# Substitutions in a minibinder against HPr kinase/phosphorylase

The target is an HPr kinase/phosphorylase C-terminal domain-containing protein from Bacillota.

Target sequence: MLQLHSSLIDFQGQGLMFLGPSGIGKTTQAELWNRYRDALIINGDIVFVQEKEDCFLGWGTPWHGSSPYCENASVPVKALVVLKQAPENSIRELTGFEKVTAVSNSVFYPQWLENGMELCLETLDHLLTRLPVYELRCRPDEEAVKLTEETIFH

Starting binder: NMRLLLAIAFGQQMFEKEREGMSPEEAEQMRAFFREAAEKVEKANPEELERLRRELGRDMLEHFAGYMDPGSADYRQFRRLFGRMAQ

The predicted pose of the binder on its target:
């Protein structure tokens, strides 16, 4: 299971993760989606990602699938959104090395585990191959939410 | 291949993390090295990817290992990853 410095929302049964350094607005963006789109905030700071056969489940806690309550606290991840602060809102899909670095900067390796980096690398390879990653350069406003929704959820 | 790009990204992060106080010039030189490696990987066909993987593993072990604290957990993971890649 991957651990990422990220927020996670559930929008109509689909998960959206917001990534970036501390203070960039990950929790703020989740709060905007709650306010303007009624999305449920799963967690504002740390997300656990579990690889399944057909999807990647996002969790706000490390307890997954072992309790009825944990099942209600997970959502299949639709996309990852890397945040940048900007005076004008724009969004683009990341590819290649740019996609890789944007996400890997938010990953916590289990440094106590001898092959922790290799295990993270394997799961991240699968994740980044299957899921899109976007860069959202934004103000913390509804227009940013609308732009992101239109790009990811059509 | 995404996996090799991830190894490059992890190598870059470990070097930057372990080299606090690097000059701006040294840091840019290192980023250019990783960027160039990533560009080669992005343009490579499958046969070239195997060669590039081994070359990257050797280059990291030969040229970067000496800049890391050999007692650190990051150093041990670095050597494990790039040692396997060099094979």
């Amino acid at each position: 299971m991957l651990q990422l410095h990220s927020s996670l929302i559930d929008f109509q049964g689909q998960g959206l993760m917001f990534l970036g350094p501390s203070g960039i607005g990950k929790t703020t963006q989740a709060e905007l989606w709650n306010r303007y789109r009624d999305a449920l905030i799963i967690n504002g700071d740390i997300v656990f990602v579990q690889e399944k056969e057909d999807c990647f489940l996002g969790w706000g806690t490390p307890w997954h699938g072992s309790s009825p309550y944990c099942e209600n606290a997970s959502v299949p991840v639709k996309a990852l959104v890397v945040l940048k602060q900007a005076p004008e809102n724009s969004i683009r899909e990341l590819t290649g090395f740019e996609k890789v670095t944007a996400v890997s900067n938010s990953v916590f390796y289990p440094q106590w585990l001898e092959n922790g980096m290799e295990l993270c690398l394997e799961t991240l390879d699968h994740l980044l191959t299957r899921l899109p990653v976007y860069e959202l350069r934004c103000r913390p406003d509804e227009e940013a939410v609308k732009l992101t929704e239109e790009t990811i959820f059509h | 291949n995404m996996r090799l790009l991830l190894a490059i990204a992890f190598g870059q992060q470990m070097f930057e993390k372990e080299r606090e106080g690097m000059s701006p010039e040294e840091a840019e030189q290192m980023r250019a090295f990783f960027r160039e490696a990533a560009e080669k990987v992005e343009k490579a066909n499958p046969e070239e990817l195997e060669r590039l993987r081994r070359e990257l593993g050797r280059d990291m072990l030969e040229h970067f290992a000496g800049y890391m604290d050999p007692g650190s957990a990051d150093y041990r993971q670095f050597r494990r990853l790039f040692g396997r890649m060099a094979q």

All structures and binding effects here are computed, and only experiments could confirm them.

## F10->A

Q: What does F10->A in the binder's first helix do to the starting design?

A: It is expected to make little difference, so the start remains the running best. F10 rests against target M117, whereas alanine only grazes target S104, Y109, M117 and L121. Some polar contacts shift elsewhere, but the ring appears dispensable in this design.

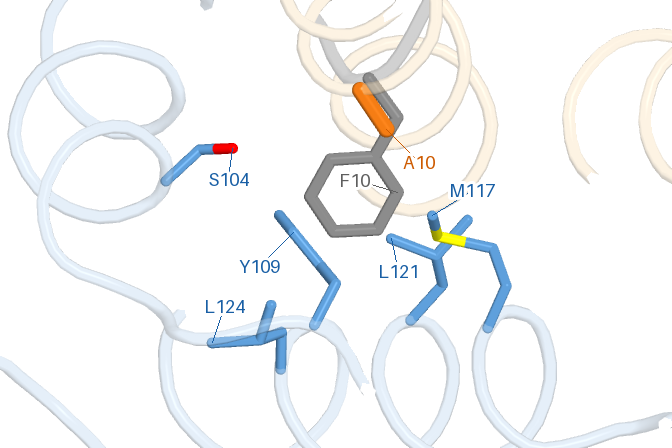
Binder F10->A, with the old side chain in gray, the new one in orange, and target S104, Y109, M117, L121 and L124 in blue. Throughout, dashed lines are the polar contacts of just the one model drawn; the text goes by what most predictions agree on, which may be fewer bonds.

## E42->Y/R84->L

Q: How does the binder fare with E42->Y in helix 2 and R84->L in helix 4?

A: The calculation strongly disfavors this mutant, and it is dropped. Binder E42 hydrogen-bonds to the backbone of target F97, and binder R84 forms a salt bridge with target E118. The mutant cannot be placed reliably on the target, perhaps because it gives up these polar anchors, though either substitution could be responsible.

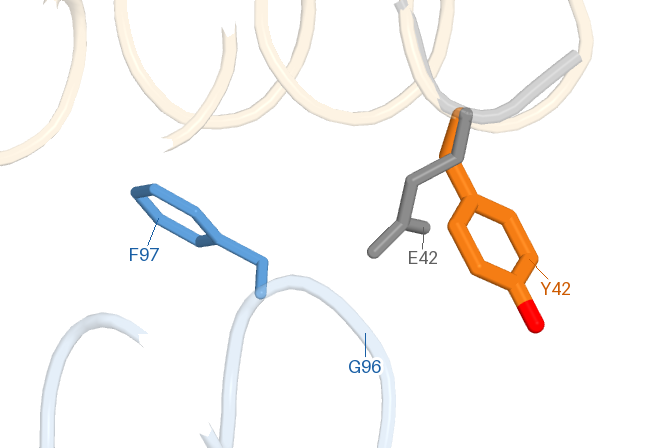
Binder E42->Y beside target G96 and F97.

## M2->I/Q77->V

Q: What follows from M2->I in binder helix 1 together with Q77->V in helix 4?

A: The calculation is indifferent, and neither is kept. Isoleucine retains methionine's packing against target D125 and L128 and adds T129. Valine still meets target M117 but cannot make glutamine's hydrogen bonds to the backbone of L113 and M117. The gains and losses may cancel.

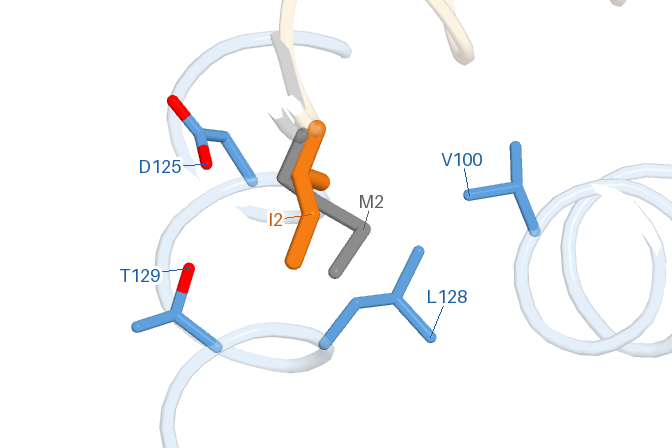
Binder M2->I with target V100, D125, L128 and T129.

## F64->L

Q: What is the effect of F64->L in binder helix 3?

A: It is expected to help, and this mutant becomes the running best. Neither side chain makes lasting contact with the target. Elsewhere, binder Q77 gains a hydrogen bond to the backbone of target E114, while binder A9 loses its packing against target F97. The smaller leucine may let the helices settle differently, but the contacts give no clear explanation.

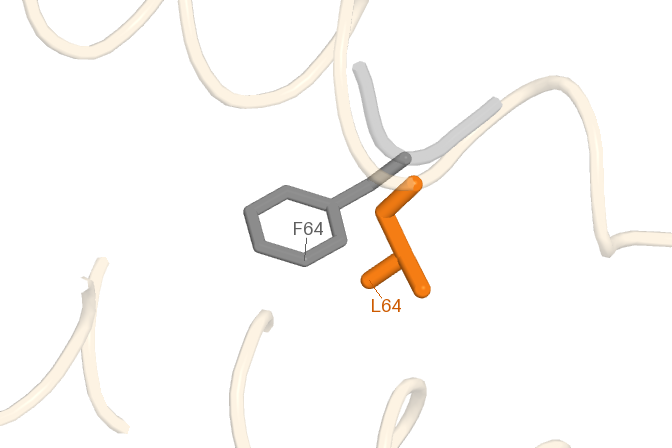
Binder F64->L, with no target residue near enough to show.

## Q12->M

Q: With L64 in place, what does Q12->M in binder helix 1 do?

A: No appreciable change is expected, and Q12 stays. Glutamine only brushes target F97 and T101, while methionine packs against the F97 ring. That suits a nonpolar side chain but brings no predicted advantage.

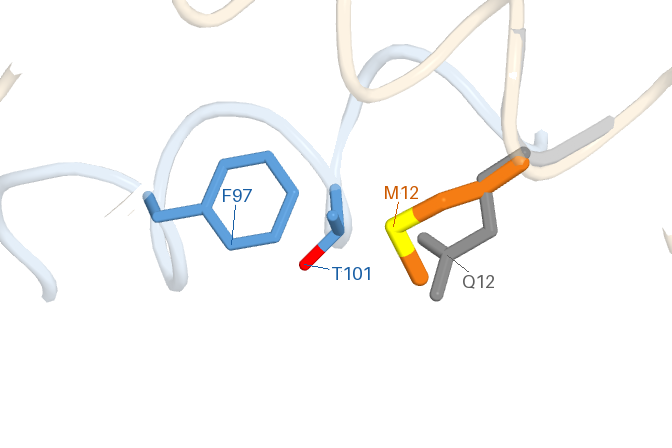
Binder Q12->M next to target F97 and T101.

## A7->E/Q77->N

Q: What happens when A7->E in binder helix 1 joins Q77->N in helix 4?

A: The pair is favored by the calculation, and both enter the running best. Binder position 7 only skims target L121 before and after, but nearby binder R3 gains a salt bridge with target E118. The shorter amide at position 77 hydrogen-bonds to the target backbone at P110 instead of L113, E114 and M117.

Binder A9 also regains target F97, while binder D74 and R80 lose contacts. This mutant alone cannot show which substitution deserves the credit.

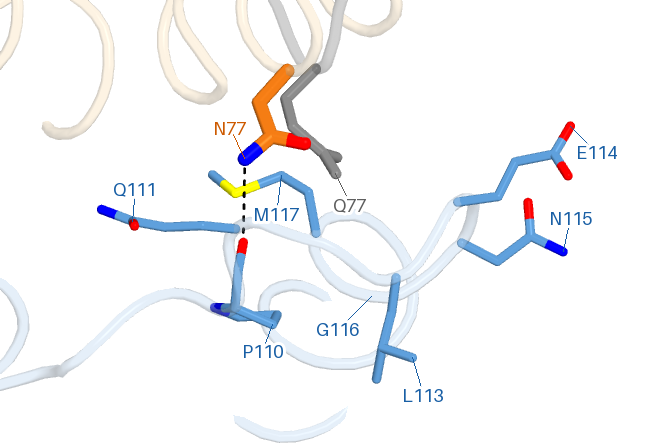
Binder Q77->N near target P110, Q111, L113, E114 and M117.

## M14->W

Q: How does the binder respond to M14->W in helix 1?

A: The computed effect is neutral, so M14 is retained. Methionine has no consistent target contact, whereas the larger tryptophan reaches target M117. Binder L6 and F10 also gain packing, while binder A73 loses target Q111. Added nonpolar contact does not necessarily improve a design.

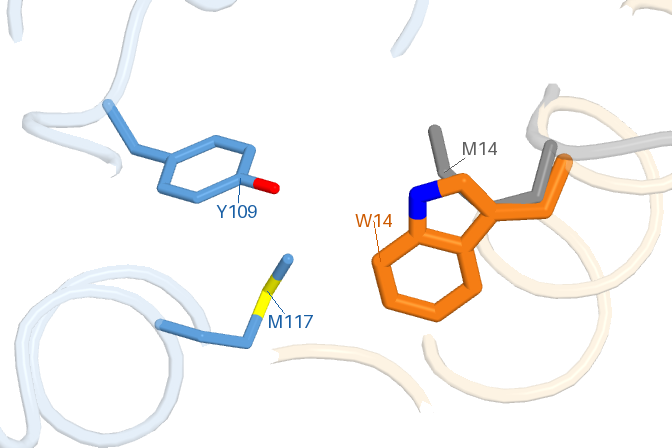
Binder M14->W with target Y109 and M117.

## F33->Y

Q: What comes of F33->Y, which adds a hydroxyl in binder helix 2?

A: The calculation favors it, and Y33 joins the running best. Neither ring engages the target steadily, but binder L6 now packs against target L128. The benefit is presumably indirect, and that contact alone does not explain it, since the neutral M14->W mutant gains it too.

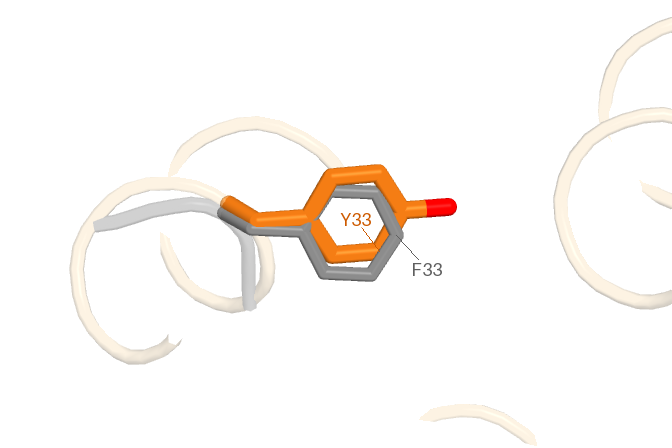
Binder F33->Y, with no target residue close enough to draw.

## Q12->M alongside E7, Y33 and N77

Q: What does Q12->M do now that the binder also carries E7, Y33 and N77?

A: Again it is expected neither to help nor to hurt, and it is left out. Methionine replaces glutamine's light touch with packing against target F97, but this time binder A9 loses its contact with that ring.

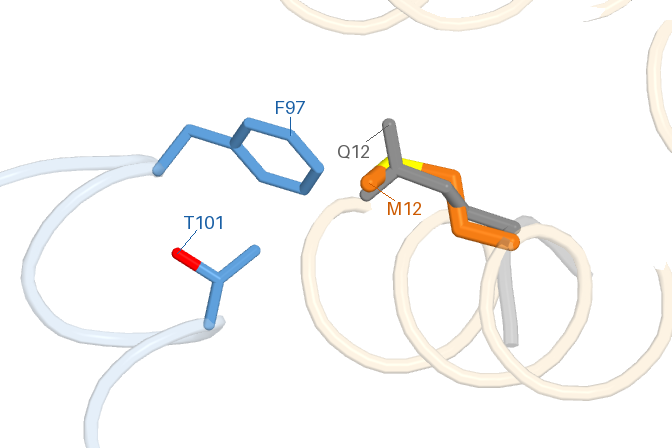
Binder Q12->M beside target F97 and T101.

## E7->N

Q: What is the result of E7->N in binder helix 1?

A: This substitution is expected to hurt, so E7 stays. Both residues hardly touch target L121, yet the salt bridge from binder R3 to target E118 disappears, as does the hydrogen bond from binder R76 to the backbone of target Q111. Glutamate's charge, one helical turn from R3, may help orient that arginine.

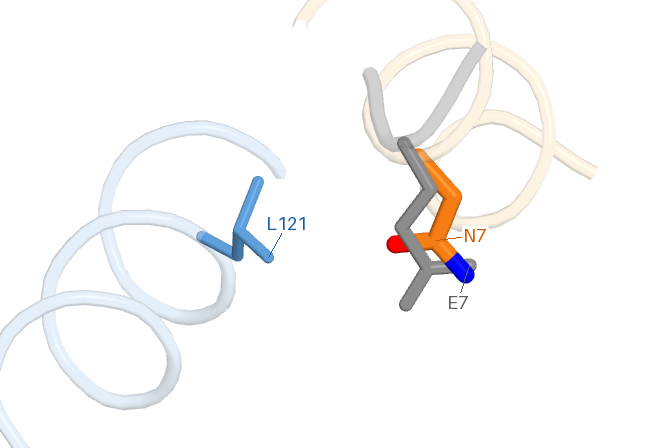
Binder E7->N near target L121.

## A9->L/Q12->I

Q: How do A9->L and Q12->I, both in binder helix 1, fare together?

A: They are expected to hurt greatly, and neither is kept. A9 packs against target F97 alone, while leucine also reaches V100 and T101. Isoleucine meets F97 more closely than glutamine does. However, binder Q13 loses its hydrogen bond to the side chain of target S104, and binder F10 and A73 lose target Y109 and Q111, respectively. The added bulk may displace the helix, though neither substitution is tested alone.

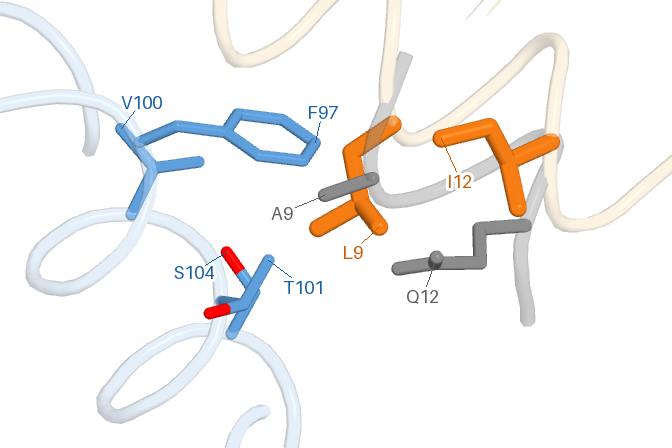
Binder A9->L/Q12->I with target F97, V100, T101 and S104.

## F10->L/A73->D

Q: What about F10->L in binder helix 1 with A73->D in helix 4?

A: The mutant is disfavored by the calculation and set aside. Leucine keeps phenylalanine's contacts with target Y109 and M117 and adds L121. Aspartate gives up alanine's packing against target Q111, and binder R76 and N77 lose their hydrogen bonds to the same target loop. The losses cluster near position 73, but either substitution could contribute.

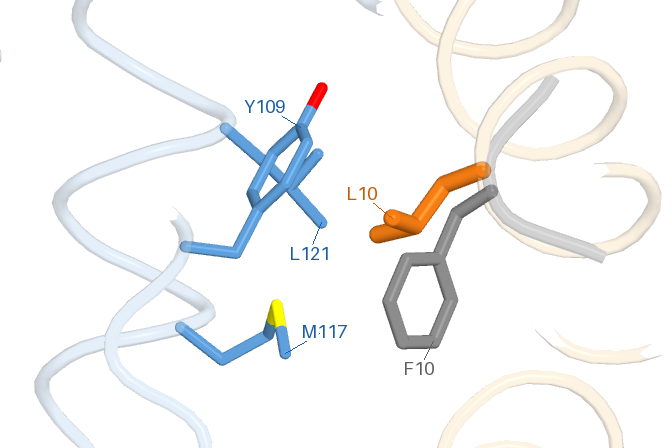
Binder F10->L among target Y109, M117 and L121.

## E7->Q

Q: What does the binder's E7->Q do, keeping the length but removing the charge?

A: It is strongly disfavored by the calculation, and E7 remains. The faint contact with target L121 persists. As with asparagine, binder R3 loses its salt bridge to target E118 and binder R76 its bond to target Q111; here binder A73 also loses Q111. Both amides falling short suggests that the charge matters.

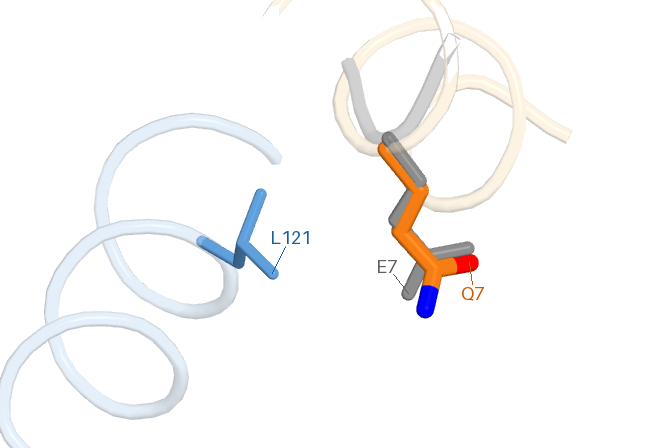
Binder E7->Q beside target L121.

## L6->Y

Q: What happens with L6->Y in binder helix 1?

A: Tyrosine is expected to hurt badly, so L6 is kept. Leucine nestles among target V100, L124, D125 and L128, and the mutant has no dependable modelled placement. A larger ring with a polar tip probably fits this mostly nonpolar site poorly.

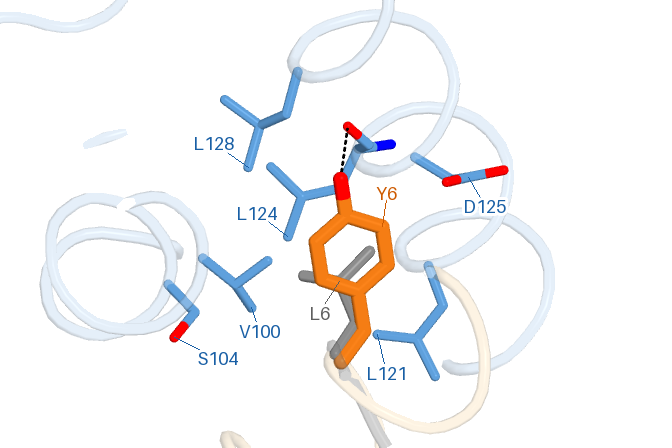
Binder L6->Y with target V100, S104, L121, L124, D125 and L128.

## F10->I

Q: How does F10->I in binder helix 1 compare with the running best?

A: The calculation disfavors it by a wide margin, and F10 stays. Isoleucine keeps target Y109 but trades M117 for L121. Binder M2, L5 and L6 lose packing against target D125, V100 and L128, respectively. Because alanine is tolerated in the starting design, isoleucine's branching near the backbone may matter more than the missing ring, although the two backgrounds differ.

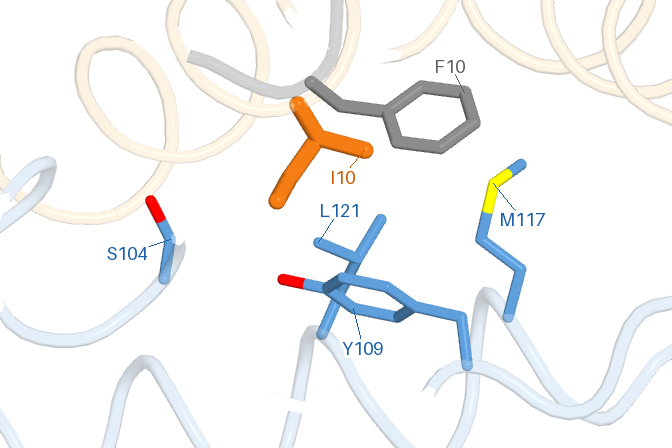
Binder F10->I with target S104, Y109, M117 and L121.

## Q13->M/N77->Q

Q: What results from Q13->M in binder helix 1 with N77->Q in helix 4?

A: The pair is expected to hurt and is not carried forward. Methionine lies against target S104 but lacks glutamine's hydrogen bonds to its backbone and side chain. Binder Q77 loses asparagine's bond to the backbone of target P110 and only brushes Y109 and M117. Lost hydrogen bonding at either site could account for the result.

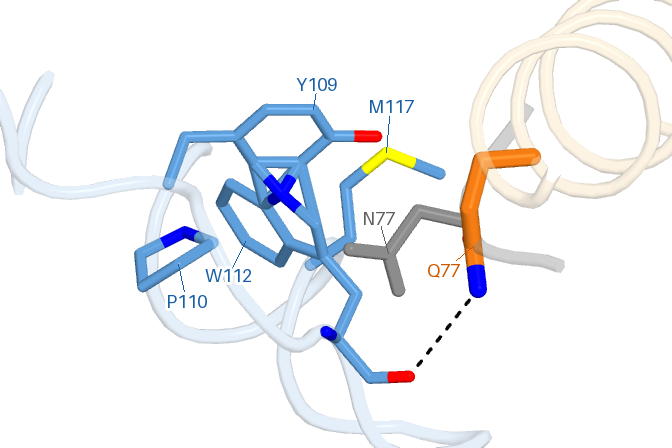
Binder N77->Q near target Y109, P110, W112 and M117.

## A7->E/F33->Y/F64->L/Q77->N

The overall best design carries these four substitutions. The calculation strongly favors it over the start and models its interface with confidence.

Final binder: NMRLLLEIAFGQQMFEKEREGMSPEEAEQMRAYFREAAEKVEKANPEELERLRRELGRDMLEHLAGYMDPGSADYRNFRRLFGRMAQ

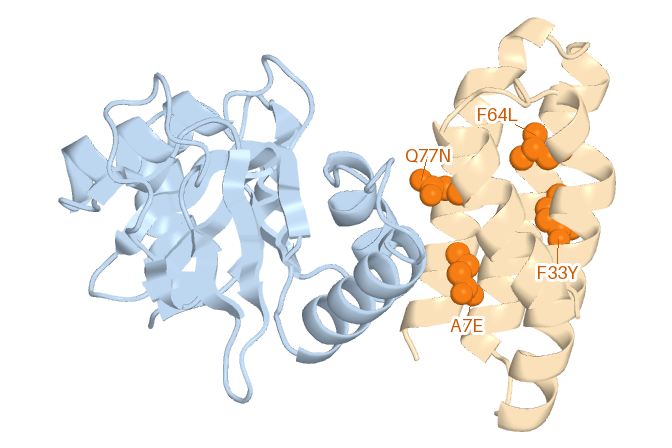
The final complex, with the target in pale blue, the binder in pale orange, and the side chains from A7->E/F33->Y/F64->L/Q77->N as orange spheres.

## What this target wants from a binder

The predictions favor a nonpolar face on binder helix 1, with M2, L5, L6, I8 and A9 covering target F97, V100, L124 and L128. Leucine suits position 6, and a small residue appears to suit position 9. Binder F10 lies against target Y109 and M117, although alanine is tolerated there in the starting design.

Around this face, the favored design places hydrogen-bonding and charged side chains. Binder Q13 bonds to target S104, while binder E42, R76 and N77 bond to the target backbone at F97, Q111 and P110, respectively. Binder R3 and R84 pair with target E118, and glutamate at binder position 7 seems to support R3. Away from the interface, binder Y33 and L64 are each favored.

The predictions argue against tyrosine at binder position 6, isoleucine at 10 and neutral amides at 7. They also disfavor E42->Y/R84->L, A9->L/Q12->I, F10->L/A73->D and Q13->M/N77->Q, each judged only as a pair. Extra packing from methionine at binder position 12 or tryptophan at 14 brings no expected gain.